The target is HybE, a [NiFe]-hydrogenase assembly chaperone from a gammaproteobacterium, and the starting design is a 70-residue helical minibinder.

Target sequence: MPKRTSSCRWRKGRGMYSGIDRLVSAYRDKVEPRMRDLPVYNAALEVEAVDFEPYEGRLCGVLVTPWCVNLVLLPGEDDDWSWLAPGTRIRVAFPAGEYPCLLSAPEGMLPHLSLPLFTTVQDFADQDTARRVAREVLRQLYQDTRHPAPVDPVDNELDKSGLQQPLSRRRLLHGWLASKEGGA

Starting design: SLPNRILDRLERRLEEAREEGDEDEIRFILWVLRQMVENFPDESFDDEIRRRTRQMVEIIASTLGIDISQ

Folding the sequences together gives this model.
């Protein structure tokens, strides 16, 4: 009876969903001002939590920032990450596959898991484009991995001739995973 | 390269933060360095970038009095 969790409204107001507001506020207030002078910063973007939803006891969504786009999981009631070292890998299973998510805890923030989707965002022209890419990555993450890949409308809209252009979620995830695991 | 340009800026900020005793900024710089190491592709992190990054981490650890655990 998953619909009986209609008490989600109460949890949304108290526990799980307040973590999203704290995450965004911390990144916006404590991180973003100190990232503005770095060459990775894209002023066309802002910090935004995109489509955070409950998934297997955790909130999962995409954090868009002016310097990166990451999949993020917040700890659920059964998680105690306060004792784990930063950089600890926790594998998270999605319908699309298992991914090694990294524990991140910037000074003064509660721990959260991060999976880099885009390590550079200079080619995103605006927030709407970044948001659409974030939503498409989440859609793909929740899909069966067996599907033939339909043409991604975001990829078709993005010029593939530019360096550091946003890549499809699948290509980026595979490239990122290969570089992390292959080493060298 | 982007990692080198980021390191150039972070080195200047670290020097300023150390002169001012701004430990919060020094810890923030450490966090950014960790993000670079964890998230950038290995091919964008050549031996020189790794050396520069390690040197900054060592300076930060010495300044904050924290132990580098390798």
């Amino acid at each position: 009876m998953p619909k009986r969790t209609s008490s989600c409204r109460w949890r949304k107001g108290r526990g799980m969903y307040s973590g999203i507001d704290r995450l965004v506020s911390a990144y916006r207030d404590k991180v973003e001002p100190r990232m503005r002078d770095l060459p990775v910063y894209n002023a066309a973007l802002e910090v935004e939590a995109v489509d955070f939803e409950p998934y297997e006891g955790r909130l999962c969504g995409v954090l868009v920032t002016p310097w990166c786009v990451n999949l993020v999981l917040l700890p659920g009631e059964d998680d105690d990450w306060s004792w784990l070292a930063p950089g600890t890998r926790i594998r998270v299973a999605f319908p699309a596959g298992e991914y090694p998510c990294l524990l991140s805890a910037p000074e003064g923030m509660l721990p959260h898991l991060s999976l880099p989707l885009f390590t550079t965002v200079q080619d995103f022209a605006d927030q709407d484009t970044a948001r659409r890419v974030a939503r498409e990555v989440l859609r793909q993450l929740y899909q069966d991995t067996r599907h033939p890949a339909p043409v991604d409308p975001v990829d078709n809209e993005l010029d593939k001739s530019g360096l550091q252009q946003p890549l499809s979620r699948r290509r980026l995830l595979h490239g990122w995973l290969a570089s992390k695991e292959g080493g060298a | 390269s982007l990692p080198n340009r980021i390191l150039d800026r972070l080195e200047r900020r670290l020097e300023e933060a150390r002169e001012e005793g701004d430990e919060d900024e020094i810890r923030f710089i450490l966090w950014v360095l960790r993000q670079m190491v964890e998230n950038f592709p290995d091919e964008s992190f050549d031996d020189e970038i790794r050396r520069r990054t390690r040197q900054m981490v060592e300076i930060i650890a010495s300044t904050l009095g924290i132990d580098i655990s390798q």

All structures and outcomes here are computed predictions, not measurements.

The binder engages the target with two helices. On helix 1, Leu2, Arg5, Ile6 and Leu10 lie along the target's Leu38–Pro39–Val40 loop, while Arg9 and Arg13 form salt bridges with target Asp37. On helix 2, Asp24 pairs with target Arg34, Phe28 rests on the target helix at Val31, Arg34 and Met35, and Trp31 touches target Val31 and Pro106. Further along, Glu38 and Asn39 reach the target's strands at Leu102 and Pro116, respectively. Each mutant is compared with its parent, the best design up to that point.

Within the binder, the E25W change sharply decreases predicted affinity. Glu25, on helix 2, only grazes target Arg34, yet the mutant cannot be docked reliably. Perhaps a bulky indole suits this spot less well than an acid near the arginine.

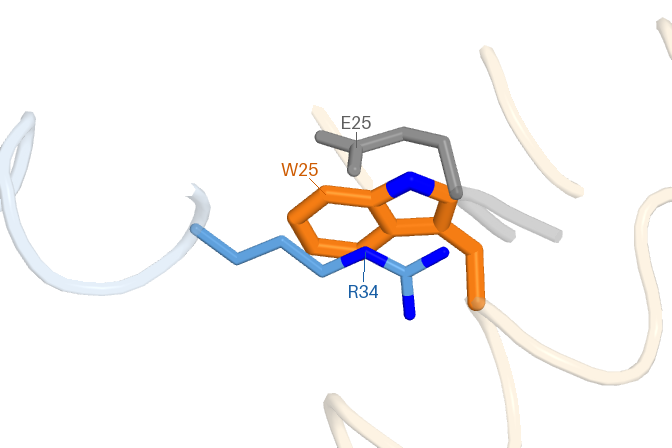
E25W beside target Arg34, with the old side chain in gray, the new one in orange and target residues in blue. Each close-up shows one of several predicted models, with close polar atoms joined by dashes; the text counts only contacts that most of the models share.

With L2I/W31Y/V32W, predicted binding deteriorates severely. In the parent, Leu2 lies on target Pro39 and Val40, Trp31 on Val31 and Pro106, and Val32 just reaches Met35 and Leu38. The mutant has no dependable pose. Shrinking one ring while adding a large one next door may spoil the fit, but no single mutation can be blamed.

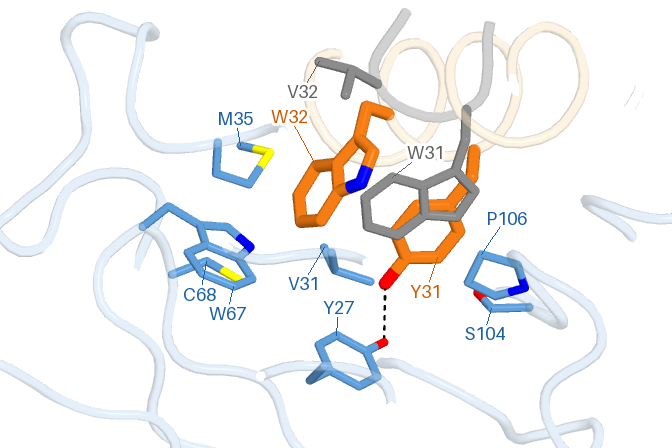
W31Y and V32W near target Val31, Met35 and Pro106.

In this binder, R13I/V32I greatly reduces modelled binding, and no convincing complex emerges. Isoleucine can make neither Arg13's salt bridge to target Asp37 nor its hydrogen bond to the backbone of target Arg34. That seems a likelier cause than the extra carbon at position 32, though the two are not separated.

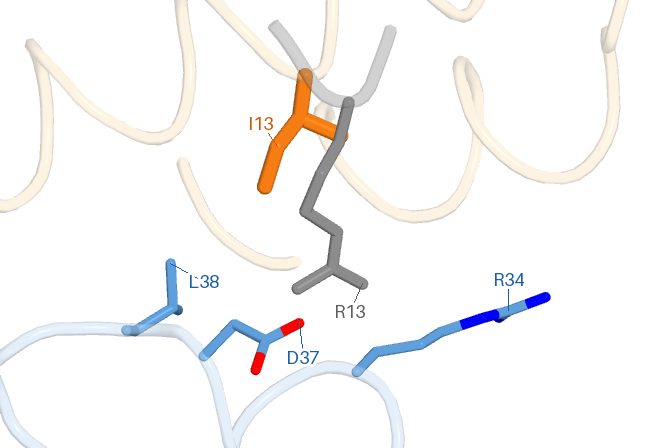
R13I with target Arg34, Asp37 and Leu38.

I6V/R9L/E38S gives a worse predicted binder. The shorter Val6 keeps target Pro39 but loses Val40, and Leu9 keeps Leu38 but gives up the salt bridge to Asp37. Ser38 trades target Leu102 for Pro116 and a backbone hydrogen bond to Arg169, which apparently does not make up for the losses on helix 1.

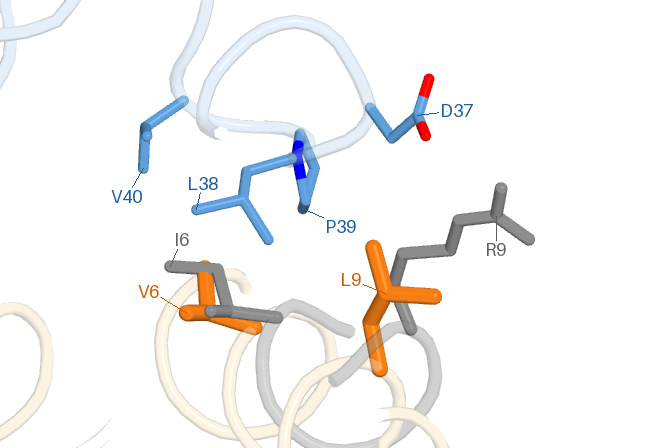
R9L and I6V along target Asp37, Leu38, Pro39 and Val40.

The F40A change decreases the binder's predicted affinity. Phe40, in the loop after helix 2, only brushes target Thr119, and Ala40 only brushes target Arg169. Such faint contacts do not explain the loss.

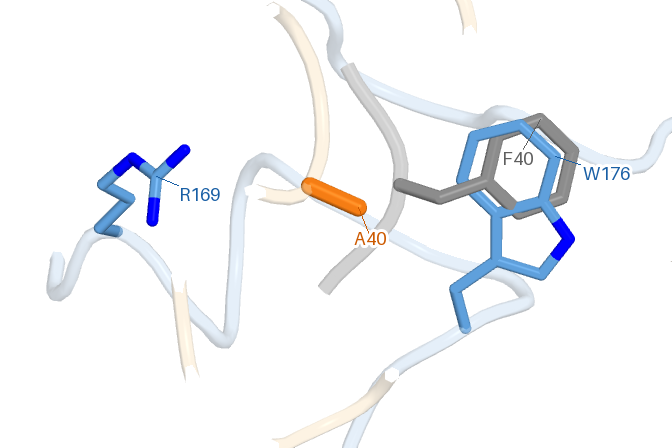
F40A near target Arg169 and Trp176, with the old binder overlaid on the new pose.

For R27H/W31K, modelled binding falls far below the parent's, and the binder's placement becomes uncertain. Arg27 has only a glancing contact with target Glu107, whereas Trp31 presses against Val31 and Pro106. A flexible, charged lysine is probably a poor substitute for a flat ring there, although His27 may contribute too.

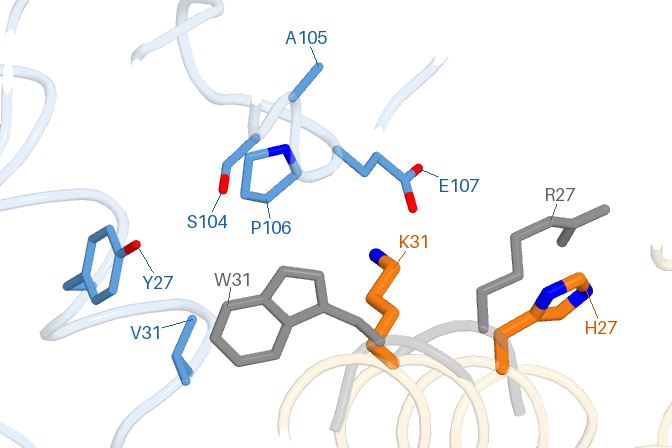
W31K and R27H near target Val31, Pro106 and Glu107.

In this binder, L2G/E38F/N39R boosts predicted binding, and it becomes the parent. Glu38 touched only target Leu102, but Phe38 spreads across Arg89, Cys101, Leu102, Leu115 and Pro116, a largely nonpolar patch well suited to a ring. Arg39 keeps Asn39's contact with target Pro116, adds Thr119, and hydrogen-bonds to the backbones of Trp67 and Thr119. The pose shifts, and the binder's Arg34 now meets target Pro86. Gly2 loses its hold on the target loop, so the gain presumably comes from helix 2.

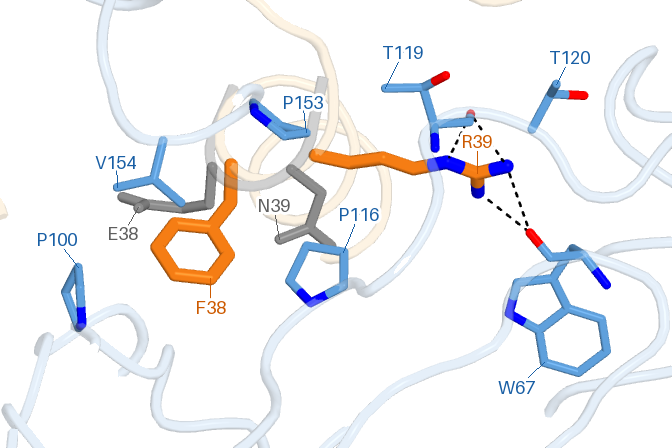
E38F and N39R near target Trp67, Pro116 and Thr119, with the old binder overlaid on the new pose.

V37R/T53I is expected to be a worse binder. Neither Val37 on helix 2 nor Thr53 on helix 3 contacts the target steadily, and of the replacements only Arg37 grazes it, at Arg89. The cost may be indirect: although Phe28 gains target Glu107, Asp24 loses its salt bridge to target Arg34 and Arg39 its hydrogen bond to Trp67.

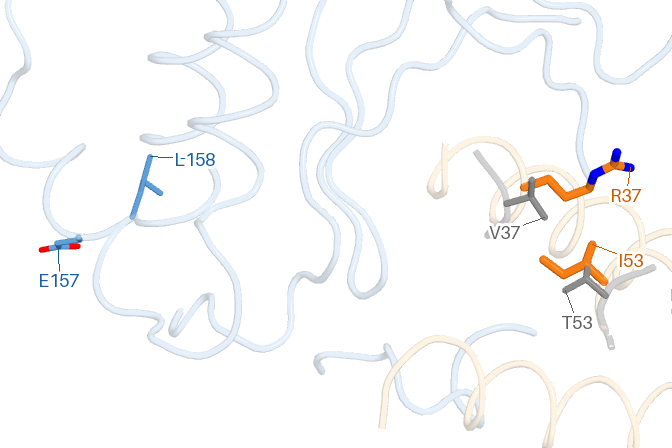
V37R and T53I with target Glu157 and Leu158.

Within the binder, the R9H/F28V/D42H change lowers predicted affinity drastically, leaving no trustworthy pose. Asp42 has no stable target contact, but Arg9 pairs with target Asp37 and Phe28 covers target Val31, Arg34 and Met35. Histidine is shorter than arginine and mostly neutral, and valine is much smaller than phenylalanine, so two anchors may be weakened at once.

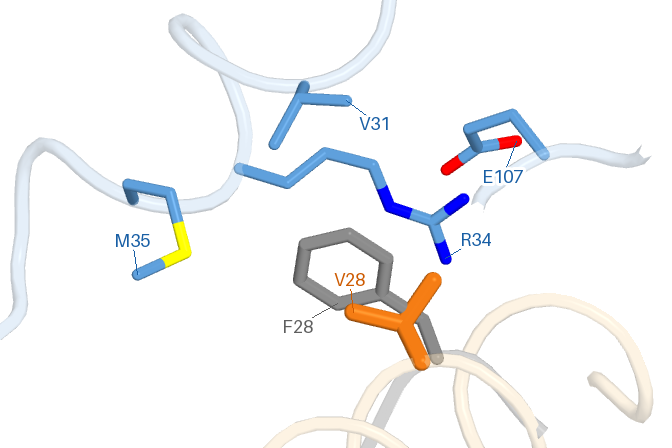
F28V near target Val31, Arg34 and Met35, with the mutant overlaid on the parent's pose.

With Q35E, predicted binding improves, and the mutation is carried forward. Gln35, on helix 2, sits loosely by target Asn70, Leu102 and Ser104, whereas Glu35 hydrogen-bonds to Ser104. A carboxylate is a strong acceptor for a hydroxyl, which plausibly explains the gain, even though Arg9's salt bridge to target Asp37 drops out of this model.

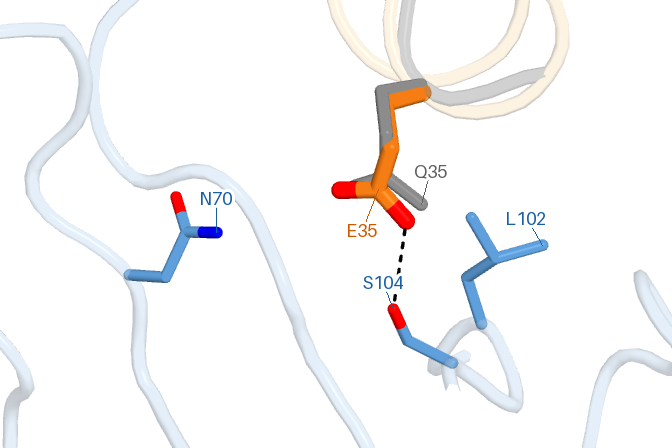
Q35E with target Asn70, Leu102 and Ser104.

In this binder, E25D/W31F strongly reduces modelled binding. Glu25 by now forms a salt bridge with target Arg34, and Asp25 preserves it. Trp31 touches target Val31 and Pro106 and hydrogen-bonds to Ser104, but Phe31, smaller and lacking the indole NH, keeps only Pro106. Elsewhere Val32 gains target Leu38, while the Ile6–Pro39, Asp24–Arg34 and Phe28–Val31 contacts disappear. The tryptophan is the likelier source of the loss, though it is never changed alone.

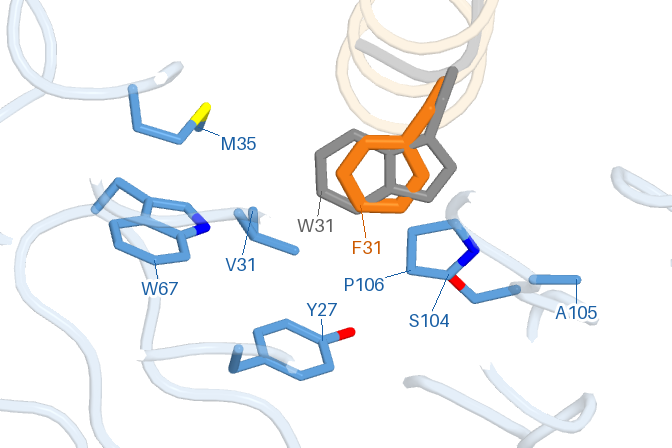
W31F near target Val31, Ser104 and Pro106.

G2L/P3L makes a better predicted binder and takes over as parent. Leucine at position 2 recovers the packing on target Pro39 and Val40 that glycine cannot supply. Position 3 has no steady target contact as either proline or leucine, so the restored nonpolar contact is the simplest explanation, though Leu3 could act through the helix.

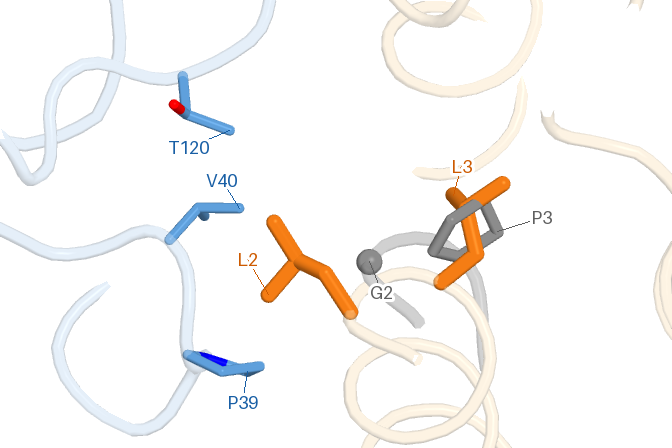
G2L and P3L near target Pro39, Val40 and Thr120.

The I6Y/E25Y/F38D change causes a steep drop in predicted affinity, with no reliable docking. Tyr6 puts a large ring where isoleucine fitted target Pro39 and Val40, Tyr25 cannot form the salt bridge to target Arg34, and Asp38 brings a charge to the mostly nonpolar patch that Phe38 covered. Any of these could be responsible.

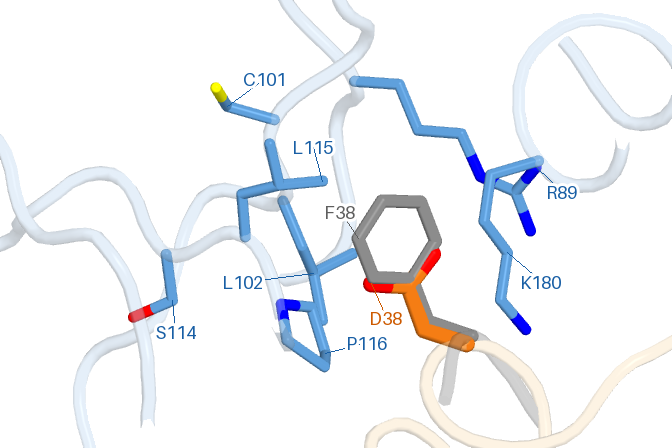
F38D near target Arg89, Cys101, Leu102, Leu115 and Pro116, with the mutant overlaid on the parent's pose.

For D8S/V57L/E58R, predicted binding stays about the same, and the parent is retained. Position 8 on helix 1 and positions 57 and 58 on helix 3 make no lasting target contact before or after. Leu2 gains target Thr120 and Phe38 loses a backbone hydrogen bond to target Lys180, with no evident net effect.

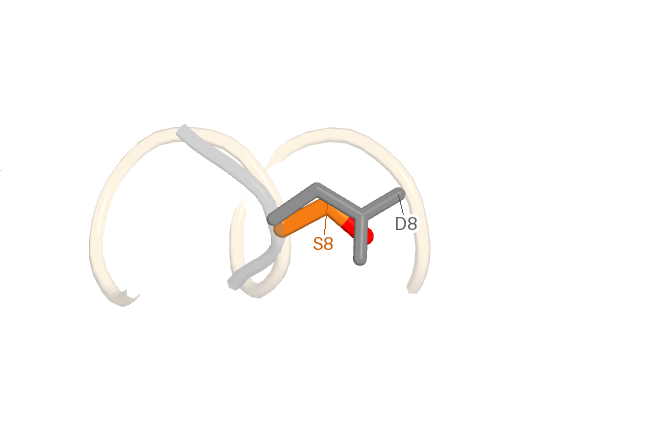
D8S, with no target residue close enough to be drawn.

In this binder, R34D reduces expected binding. The binder's Arg34 leans on target Pro86, a contact the short aspartate does not keep. The pose shifts: Trp31, Val32 and Met36 find new contacts, but Phe38 loses target Arg89, Cys101 and Leu102. The long side chain may therefore help hold helix 2 where Phe38 fits.

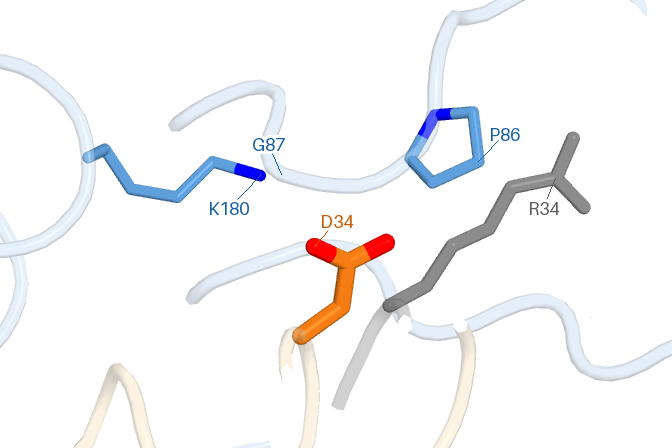
R34D near target Pro86, Gly87 and Lys180.

F38A/R39N/R51E yields a worse predicted binder. Of Phe38's broad patch, Ala38 retains only target Leu102. Asn39 keeps target Pro116 but loses the hydrogen bonds to Trp67, Thr119 and Lys180. Position 51, on helix 3, has no steady target contact either way, so the result supports the joint value of Phe38 and Arg39 without separating them.

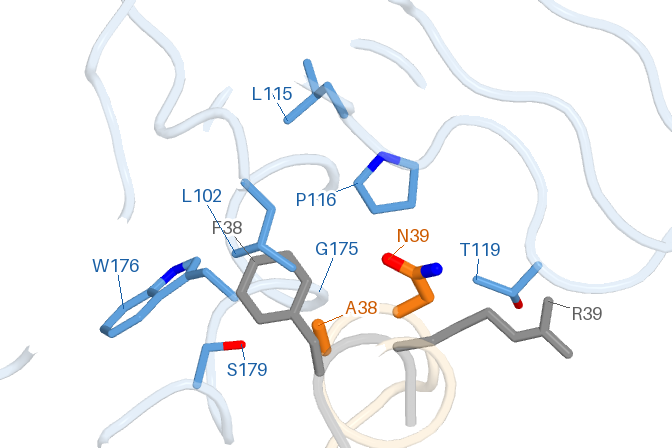
F38A and R39N near target Leu102, Leu115, Pro116 and Thr119.

The best design overall is the parent produced by G2L/P3L. With Leu2 restored, it differs from the start by P3L/Q35E/E38F/N39R, and it is predicted to bind far better, with a confidently modelled interface.

Final design: SLLNRILDRLERRLEEAREEGDEDEIRFILWVLREMVFRFPDESFDDEIRRRTRQMVEIIASTLGIDISQ

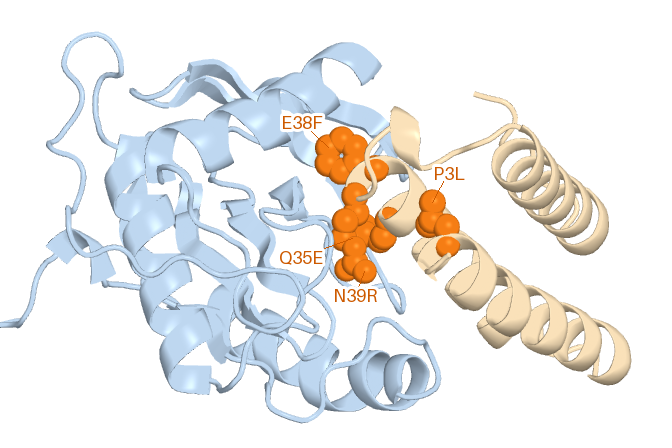
The final complex, with the target in pale blue, the binder in pale orange and side chains that differ from the start as orange spheres.

Against this target, the predictions favor aliphatic side chains on helix 1, Leu2 and Ile6, to cover target Pro39 and Val40, with arginines at 9 and 13 to meet Asp37. On helix 2 they favor acids at 24 and 25 facing target Arg34, Phe28 on the target helix, and Trp31 against Val31 and Pro106, sharing Ser104 with Glu35. Toward the end of that helix, they favor the long Arg34 by target Pro86, an aromatic ring at 38 on the strands around Leu102 and Pro116, and Arg39 reaching the backbones of Trp67 and Thr119.

The models argue against bulky aromatics at 25, an acid at 34, and shrinking the rings at 28, 31, 38 or 40, though much of this evidence comes from combined mutations. Positions 8, 57 and 58 appear tolerant, but the mutants at 25 and 40 show that a residue with little direct contact is not necessarily free to change.